Substitutions in a nanobody against a TonB C-terminal domain

How can a nanobody grip a surface where acidic, basic and neutral polar side chains crowd around a few small alanines? This is the problem posed by a site of helices and loops on a TonB C-terminal domain-containing protein from Fodinibius. Covering such a surface displaces water, and buried polar groups generally need new partners in return.

The target sequence, possibly one domain of the protein: MPTRYSHIFLISFSILLLSCSTTDKTKTAPEVSRENVKVVTETKPAIIGGIDALYQQLTYPSNNSRQTSTITLEANILVNKDGTVGQVSFNKDQYSKYKEAAREAIHAVNFVPGKRNGEAVNMFITIPIQFNAQ

The starting nanobody: QVQLVETGGGLVQPGGSLKLSCAASGSISSFNIVGWYRQAPGKQRELVATMANTGYTRSEDSVKGRFTISRDNAKNTVYLQMNSLKPEDTAVYYCNARRWSGGLSDYWGQGTQVTVSS

The predicted pose of the binder on its target:
């Protein structure tokens, strides 16, 4: 599934005014609807330098000799409105040494905080972190 | 161009303690990760303990509870407190600092010898 984070909040104007009719255009539901419509502009947090910056800070576990296939962890990261890292969790209960390495890399990169309507807010982002077979 | 200089290595008996210091010629607060690695003769260099710029620390299982990484940003110095030393801790210990700024900068000290022997 593609990541979806564009948020256009539209209160629907799609009232079909069949009775739009002949006489009462002056009483416009669209203007009332427009007064109720809020455009919510939201941008997600991002790593300064992109995912490449994270991989440059990623040090594999020292005993990864058993790794015969790619391991992908999905890190759910709270990025605070000041850009600092908050809670970090993963989609897997296993791979504790890999999660340690991933936490270190997450704590080593800098984030741009997420914004809602131009204001920095605390916001979660999910980042897949891939460890290739060695 | 950052230089890292390790001090504090030496000969110590099993069960003893040492504190290593790594003085940086530049601001260590600018580094994403600082830390300590070690290499015993005939072995590959291995991570001992590292600290990310948020203070998150990582260490190898064999040293957890015995070794503690810390830093003093005002003195541009990284420390490794080593307690309950064992013969298998014998190695050259290297300071490492990494910074990403449009590309990876990866700096290493020349190393300091730690020998744990009776």
């Amino acid at each position: 599934m593609p990541t979806r984070y564009s948020h256009i909040f539209l209160i629907s104007f799609s009232i079909l005014l069949l009775s739009c009719s002949t006489t009462d255009k002056t009483k416009t539901a669209p203007e009332v609807s427009r007064e109720n419509v809020k455009v919510v502009t939201e941008t997600k947090p991002a790593i300064i330098g992109g995912i490449d910056a994270l991989y440059q800070q990623l040090t594999y576990p020292s005993n990864n000799s058993r790794q015969t296939s790619t391991i992908t962890l999905e890190a759910n990261i709270l990025v605070n409105k000041d850009g600092t890292v908050g809670q970090v969790s993963f989609n897997k209960d296993q791979y504790s040494k890999y999660k340690e390495a991933a936490r270190e890399a997450i704590h080593a990169v800098n984030f741009v905080p997420g914004k809602r309507n131009g204001e920095a807010v605390n916001m979660f982002i999910t980042i897949p972190i891939q460890f290739n077979a060695q | 161009q950052v230089q890292l200089v390790e001090t504090g290595g030496g000969l110590v008996q099993p069960g003893g303690s040492l504190k290593l210091s790594c003085a940086a010629s530049g601001s260590i607060s600018s580094f994403n990760i600082v830390g300590w690695y070690r290499q015993a003769p005939g072995k590959q260099r291995e991570l001992v303990a590292t600290m990310a710029n948020t203070g998150y620390t990582r260490s190898e299982d064999s040293v957890k509870g015995r070794f503690t990484i810390s830093r003093d940003n005002a003195k541009n110095t990284v420390y490794l407190q080593m307690n309950s030393l064992k013969p298998e801790d014998t190695a050259v210990y290297y300071c490492n600092a990494r910074r990403w700024s449009g590309g990876l900068s990866d700096y290493w000290g020349q190393g300091t010898q730690v020998t744990v022997s009776s």

Nobody has measured binding here; every structure and outcome comes from computational prediction. Numbering runs sequentially along each chain, with no antibody scheme. Each candidate carries one substitution in the nanobody and is compared with the reference, the best design so far.

1. Problem: Tyr56, in the nanobody's CDR2, lies against the target's Arg103, Glu104 and His107. What does Tyr56Asp do? Solution: The modelled interface deteriorates sharply, and no reliable pose emerges. Aspartate might seem a partner for the target's arginine, but it probably gives up too much surface, while bringing negative charge near the target's Glu104. The starting design remains the reference.

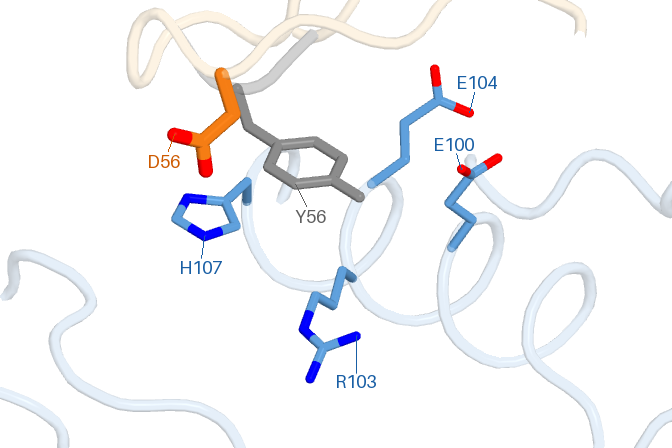
Tyr56Asp laid onto the reference pose near the target's Glu100, Arg103, Glu104 and His107, with the old side chain gray, the new one orange and target residues blue. Throughout, dashed lines are the polar contacts of just the one model drawn; the text follows the consensus of the predictions, so the two can differ.

2. Problem: Thr50 in CDR2 hydrogen-bonds to the target's Glu104. How does Thr50Arg fare? Solution: This candidate is far less likely to bind, by the model. The arginine does form a salt bridge with the target's Glu104 and a hydrogen bond to its Thr59, but the nanobody's Leu104 loses contact with the target's Gln56. Perhaps making room for the long side chain disturbs the fit elsewhere. Threonine stays.

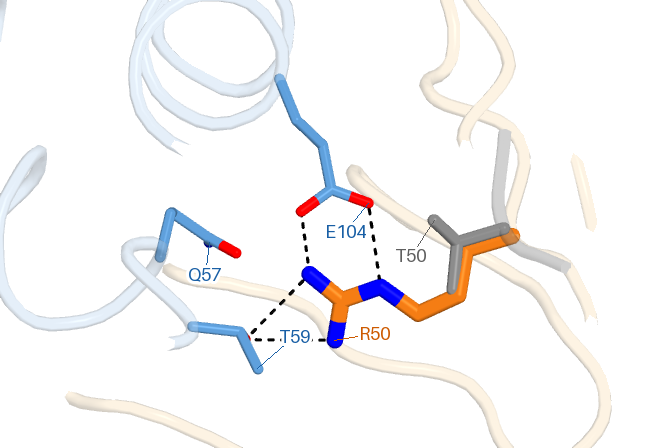
Thr50Arg with the target's Gln57, Thr59 and Glu104.

3. Problem: Tyr56Leu puts a branched hydrocarbon in place of the ring that covers the target's Arg103, Glu104 and His107. What follows? Solution: The substitution is predicted to impair binding and is dropped. The nanobody docks differently, and the leucine finds no consistent partner. Hydrophobicity alone seems insufficient here, perhaps because a flat ring spans these side chains better.

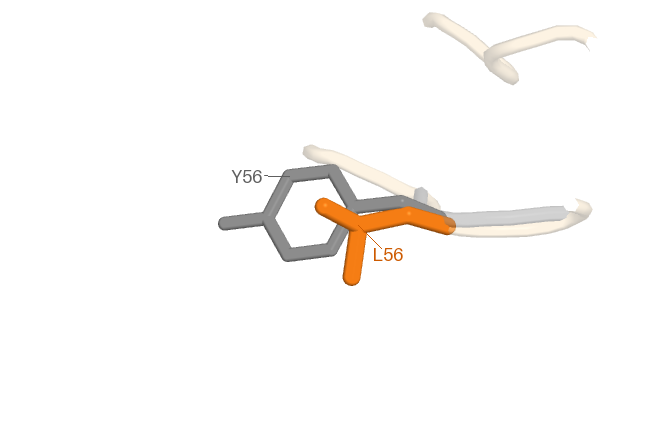
Tyr56Leu, with the reference laid onto the candidate's pose and no target residue close enough to draw.

4. Problem: The nanobody's Leu104, in CDR3, rests on the target's Gln56. What is the effect of Leu104Phe? Solution: The modelled interface is essentially as good as before, so the reference stands. Phenylalanine keeps the same contact, while the nanobody's Asn32 and Ala52 stop packing against the target's Gln57 and Ala108, respectively. The position appears to accept either hydrophobic shape, with no net reward for the larger one.

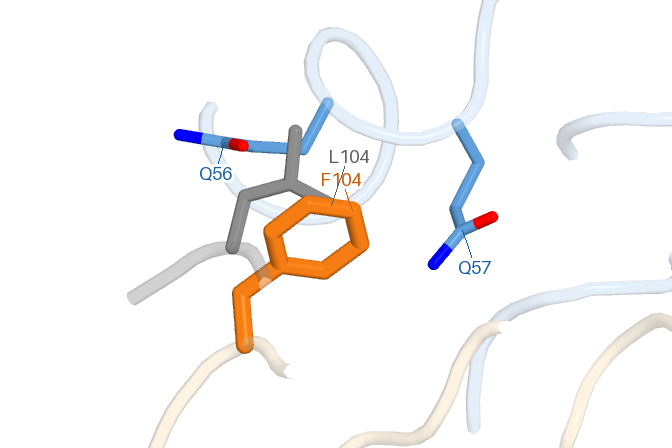
Leu104Phe beside the target's Gln56 and Gln57.

5. Problem: Asn32 in CDR1 touches the target's Gln57 and Ala108 and hydrogen-bonds to the backbone of that alanine. What happens with Asn32Leu? Solution: Predicted binding is severely impaired, and the model cannot place the nanobody with confidence. Leucine is roughly similar in size, but its side chain cannot hydrogen-bond, so the target's backbone probably loses a partner. Asparagine is retained.

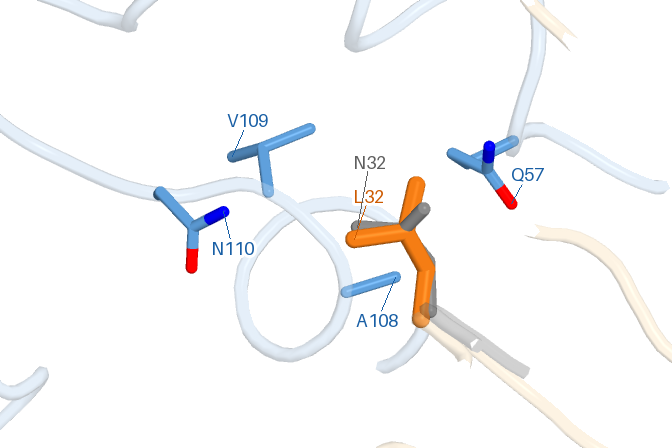
Asn32Leu laid onto the reference pose, with the target's Gln57, Ala108, Val109 and Asn110.

6. Problem: Ile33 in CDR1 sits against the target's Gln57, Glu104 and Ala108. Where does Ile33Ser lead? Solution: The candidate is much less likely to bind, by the model, and is set aside. It has no dependable pose. Isoleucine probably fills the space between the target's alanine and the carbon stems of the two polar residues, where a small serine would leave a gap.

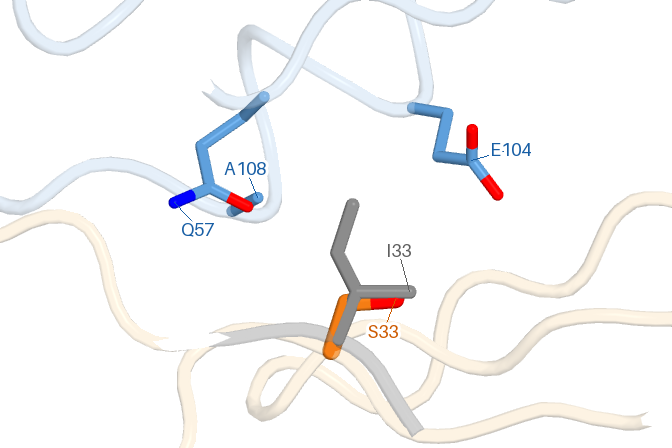
Ile33Ser laid onto the reference pose, with the target's Gln57, Glu104 and Ala108.

7. Problem: Arg58 in CDR2 forms a salt bridge with the target's Glu104, packs against that residue and Ala101, and hydrogen-bonds to the backbone of the target's Thr59. What comes of Arg58Lys, which keeps the charge? Solution: The modelled interface deteriorates greatly, leaving no trustworthy pose. Arginine's flat guanidinium group can donate hydrogen bonds across a wide span, and lysine's single amine probably cannot serve both polar partners. Arginine stays.

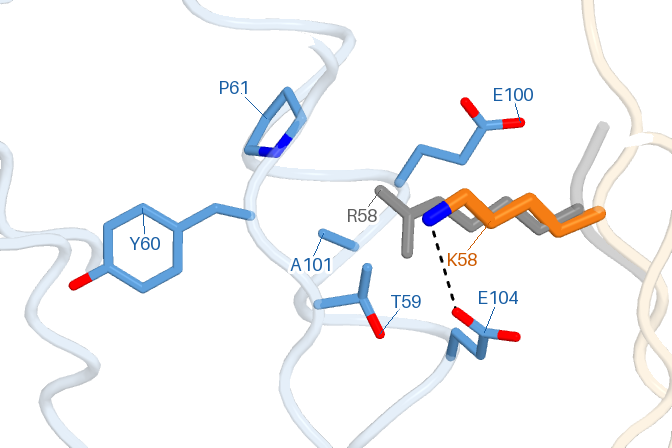
Arg58Lys with the target's Thr59, Tyr60, Pro61, Glu100, Ala101 and Glu104.

8. Problem: Arg58Val exchanges that arginine, the link between the target's Thr59 and Glu104, for a short, branched side chain. What is the result? Solution: A large impairment of binding is predicted, and the reference is unchanged. The model settles on no clear arrangement. Valine has neither charge nor side-chain hydrogen-bond donors, and it likely falls short of the target's Ala101 too.

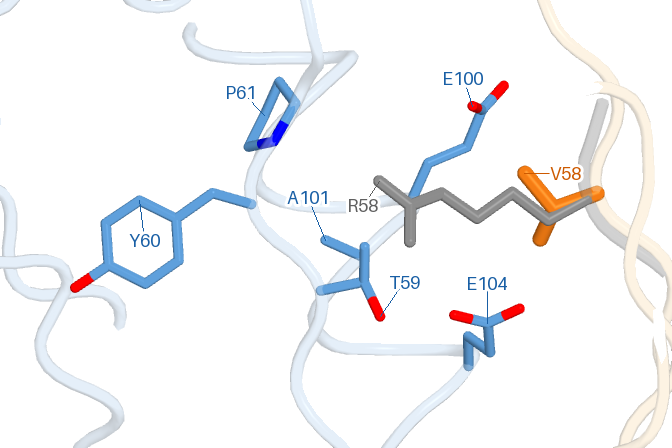
Arg58Val laid onto the reference pose, with the target's Thr59, Tyr60, Pro61, Glu100, Ala101 and Glu104.

9. Problem: Arg98 in CDR3 hydrogen-bonds to the target's Thr59. How does the model respond to Arg98Pro? Solution: The modelled interface deteriorates drastically, with the pose left uncertain, so the substitution is discarded. Proline removes the donor side chain and also constrains the backbone near the base of CDR3. Either could be responsible, and this candidate cannot separate them.

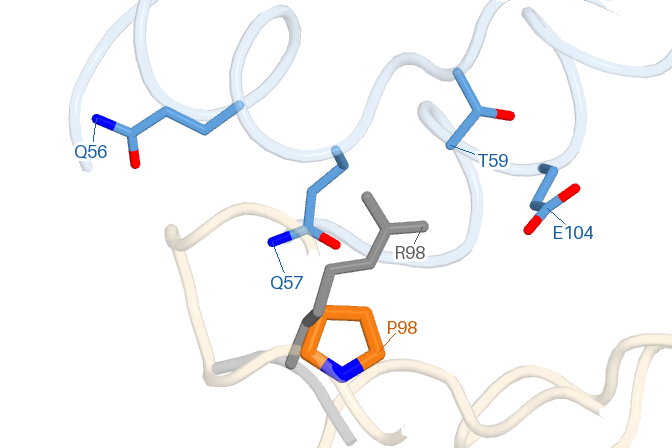
Arg98Pro with the target's Gln56, Gln57, Thr59 and Glu104.

10. Problem: Arg58Trp offers a large aromatic group where arginine meets the target's Thr59, Ala101 and Glu104. How does it compare? Solution: By the model, it is less likely to bind than the reference, which stands. The nanobody shifts to another pose, with the tryptophan against the target's Ile48 and Val112. The ring finds hydrophobic partners there, but these apparently do not make up for arginine's polar network.

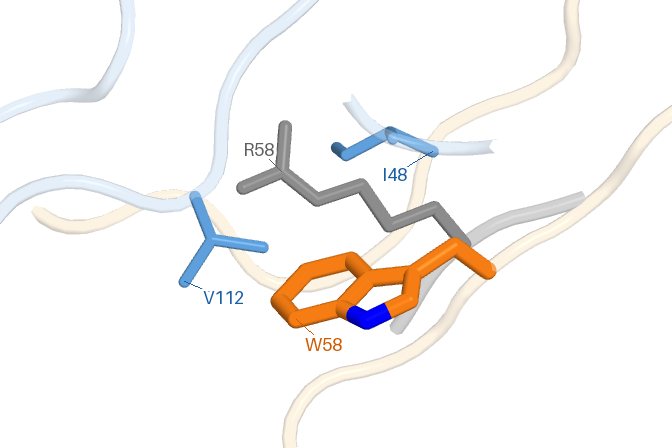
Arg58Trp with the target's Ile48 and Val112, the reference laid onto the candidate's pose.

11. Problem: Thr54 in CDR2 both touches and hydrogen-bonds to the target's His107. What does removing a methyl group, in Thr54Ser, do? Solution: The modelled interface improves, and this candidate becomes the reference. Serine makes the same kinds of contact with the histidine, so the contacts do not explain the gain. Possibly the hydroxyl or the loop settles more easily without the methyl.

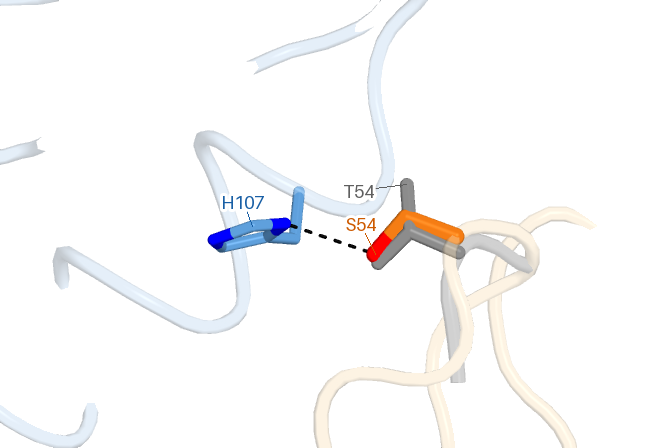
Thr54Ser beside the target's His107.

12. Problem: Asn32Phe is made in the reference, now carrying Ser54. The asparagine lies against the target's Gln57 and Ala108 and bonds to the latter's backbone. What is the outcome? Solution: The substitution is predicted to impair binding heavily and is not kept. No credible pose is found. Like leucine, phenylalanine lacks a polar side-chain group, which again points to the hydrogen bond, though its bulk may add to the trouble.

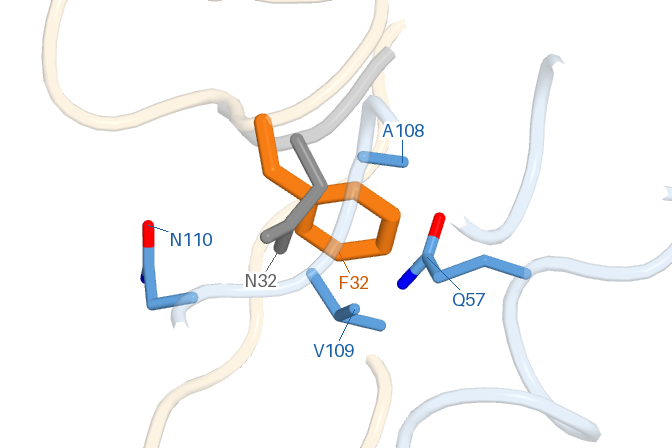
Asn32Phe laid onto the reference pose, with the target's Gln57, Ala108, Val109 and Asn110.

13. Problem: In this reference, Arg58 keeps its earlier contacts and also touches the target's Glu100. What about Arg58Met, which is long, flexible and uncharged? Solution: The candidate is far less likely to bind, by the model, and its placement is unresolved. Length without charge seems to serve no better than lysine's charge did. The site probably needs arginine's reach, charge and hydrogen-bond geometry together, and arginine remains.

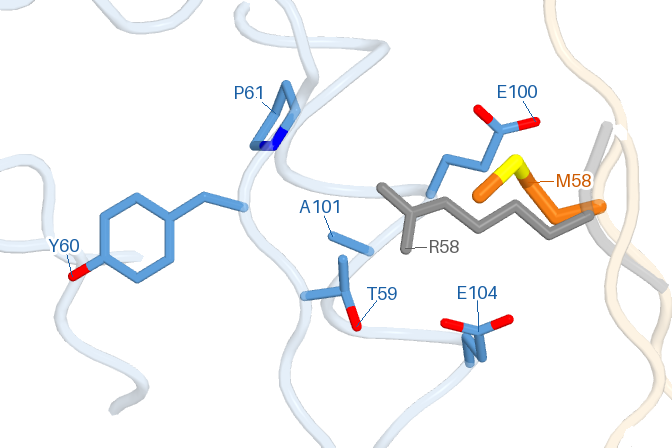
Arg58Met laid onto the reference pose, with the target's Thr59, Tyr60, Pro61, Glu100, Ala101 and Glu104.

14. Problem: Ser59 in CDR2 only grazes the target's Lys97 and Glu100. What does Ser59Lys bring? Solution: Predicted binding is about the same, and the substitution is not carried forward. The lysine is just as marginal a contact and forms no salt bridge, while the nanobody's Asp61 comes near the target's Glu100, a like charge. This position probably lies too far out to matter much.

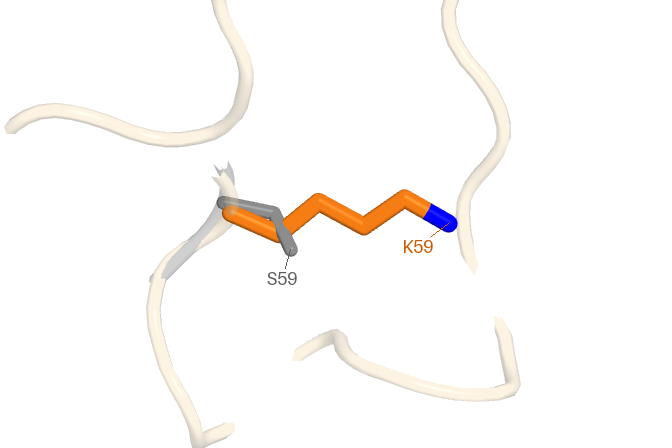
Ser59Lys, with no target residue close enough to draw.

15. Problem: Ile33Trp enlarges the side chain that meets the target's Gln57, Glu104 and Ala108. How does that play out? Solution: The modelled interface deteriorates severely, and isoleucine stays. The model offers no convincing pose, plausibly because the double ring is too big for the space. Taken with serine, this suggests a snug spot suited to a medium-sized hydrophobic residue.

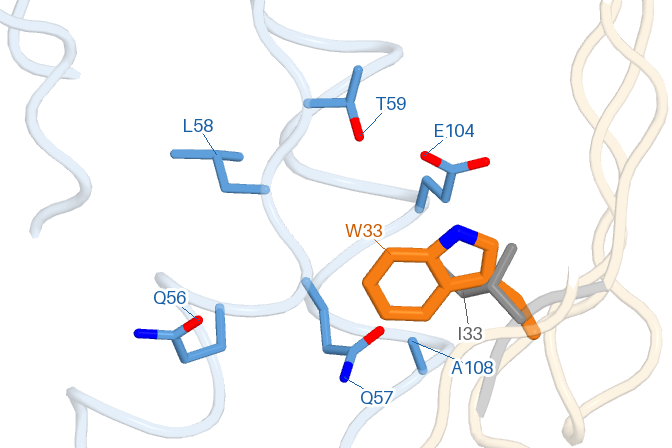
Ile33Trp laid onto the reference pose, with the target's Gln56, Gln57, Leu58, Thr59, Glu104 and Ala108.

16. Problem: Asn53 in CDR2 only brushes the target's His107. What does lengthening it by one carbon, in Asn53Gln, do? Solution: The substitution is predicted to improve binding and joins Ser54 in a new reference. Glutamine packs against the target's Ala108 and hydrogen-bonds to both that residue's backbone and the target's Asn110. The added length likely brings the same amide chemistry within reach of partners at the helix end.

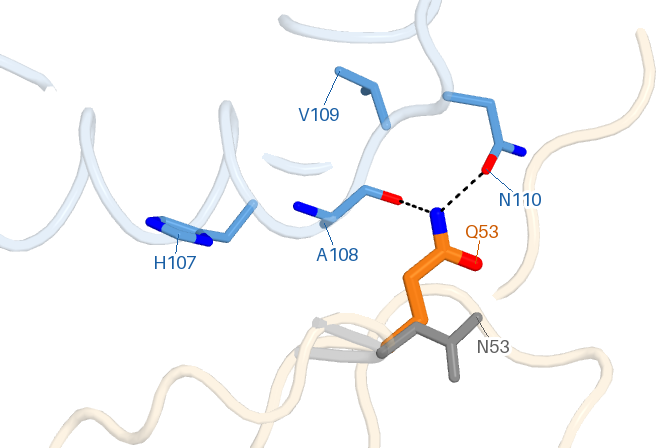
Asn53Gln with the target's His107, Ala108, Val109 and Asn110.

17. Problem: Tyr56Asn puts a small, neutral amide where tyrosine rests on the target's Arg103, Glu104 and His107. How does it fare? Solution: Binding is much less likely, by the model, and the reference stands. The pose changes, with the asparagine making only glancing contact with the target's Thr59 and Glu104. Since acidic, hydrophobic and neutral polar replacements all fall short, the loss of the broad ring is the likeliest common cause.

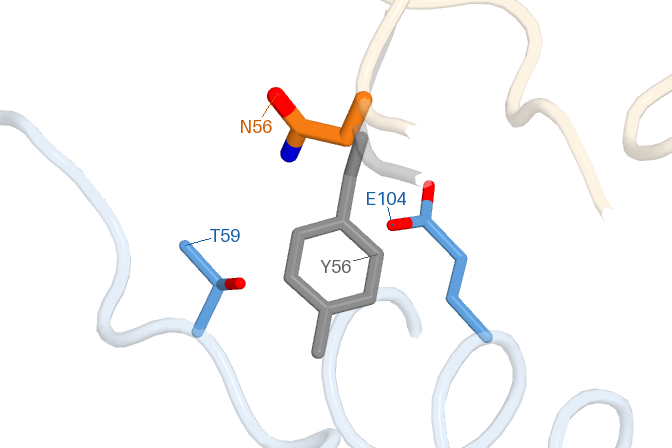
Tyr56Asn with the target's Thr59 and Glu104, the reference laid onto the candidate's pose.

The best design overall is candidate 16, which carries Asn53Gln and Thr54Ser. Its modelled interface is confidently predicted and greatly improved over the start.

Its sequence: QVQLVETGGGLVQPGGSLKLSCAASGSISSFNIVGWYRQAPGKQRELVATMAQSGYTRSEDSVKGRFTISRDNAKNTVYLQMNSLKPEDTAVYYCNARRWSGGLSDYWGQGTQVTVSS

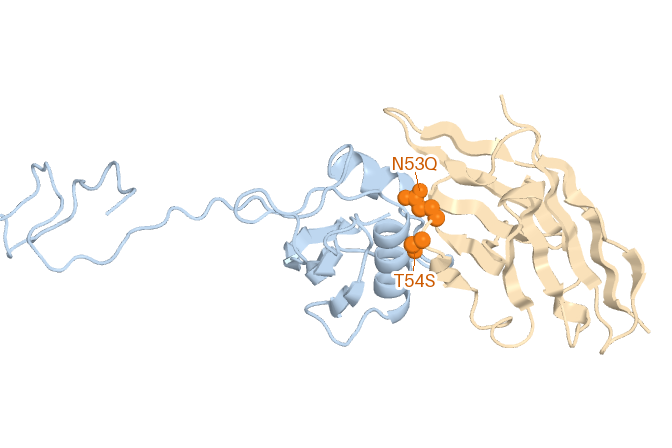
The whole final complex, with the target pale blue, the nanobody pale orange and the side chains that differ from the start as orange spheres.

What, then, does this target want? The predictions favor close complementarity to its helix running through Glu104, His107 and Ala108. On the nanobody, that means arginine at 58 to link the target's Glu104 and Thr59, the broad ring of tyrosine at 56, a medium-sized hydrophobe such as isoleucine at 33, and asparagine at 32 to meet the target's backbone. Glutamine is favored at 53 for its reach, and a small hydroxyl, serine, at 54. Thr50 and Arg98 are worth keeping as hydrogen-bonding partners, though each is tested against only one replacement.

The nanobody's Ala52 and Trp100 add packing, and its framework Asp61 and Lys64 form salt bridges with the target's Lys97 and Glu100, respectively, but these positions are untested. Its positions 59 and 104 tolerate the substitutions tried, without gain.

The predictions argue against hydrophobic replacements for the polar anchors at 32 and 58, lysine as a stand-in for Arg58, large size changes at 33, smaller non-aromatic residues at 56, arginine at 50 and proline at 98. They favor leaving this core intact and making small adjustments to the polar side chains at its rim.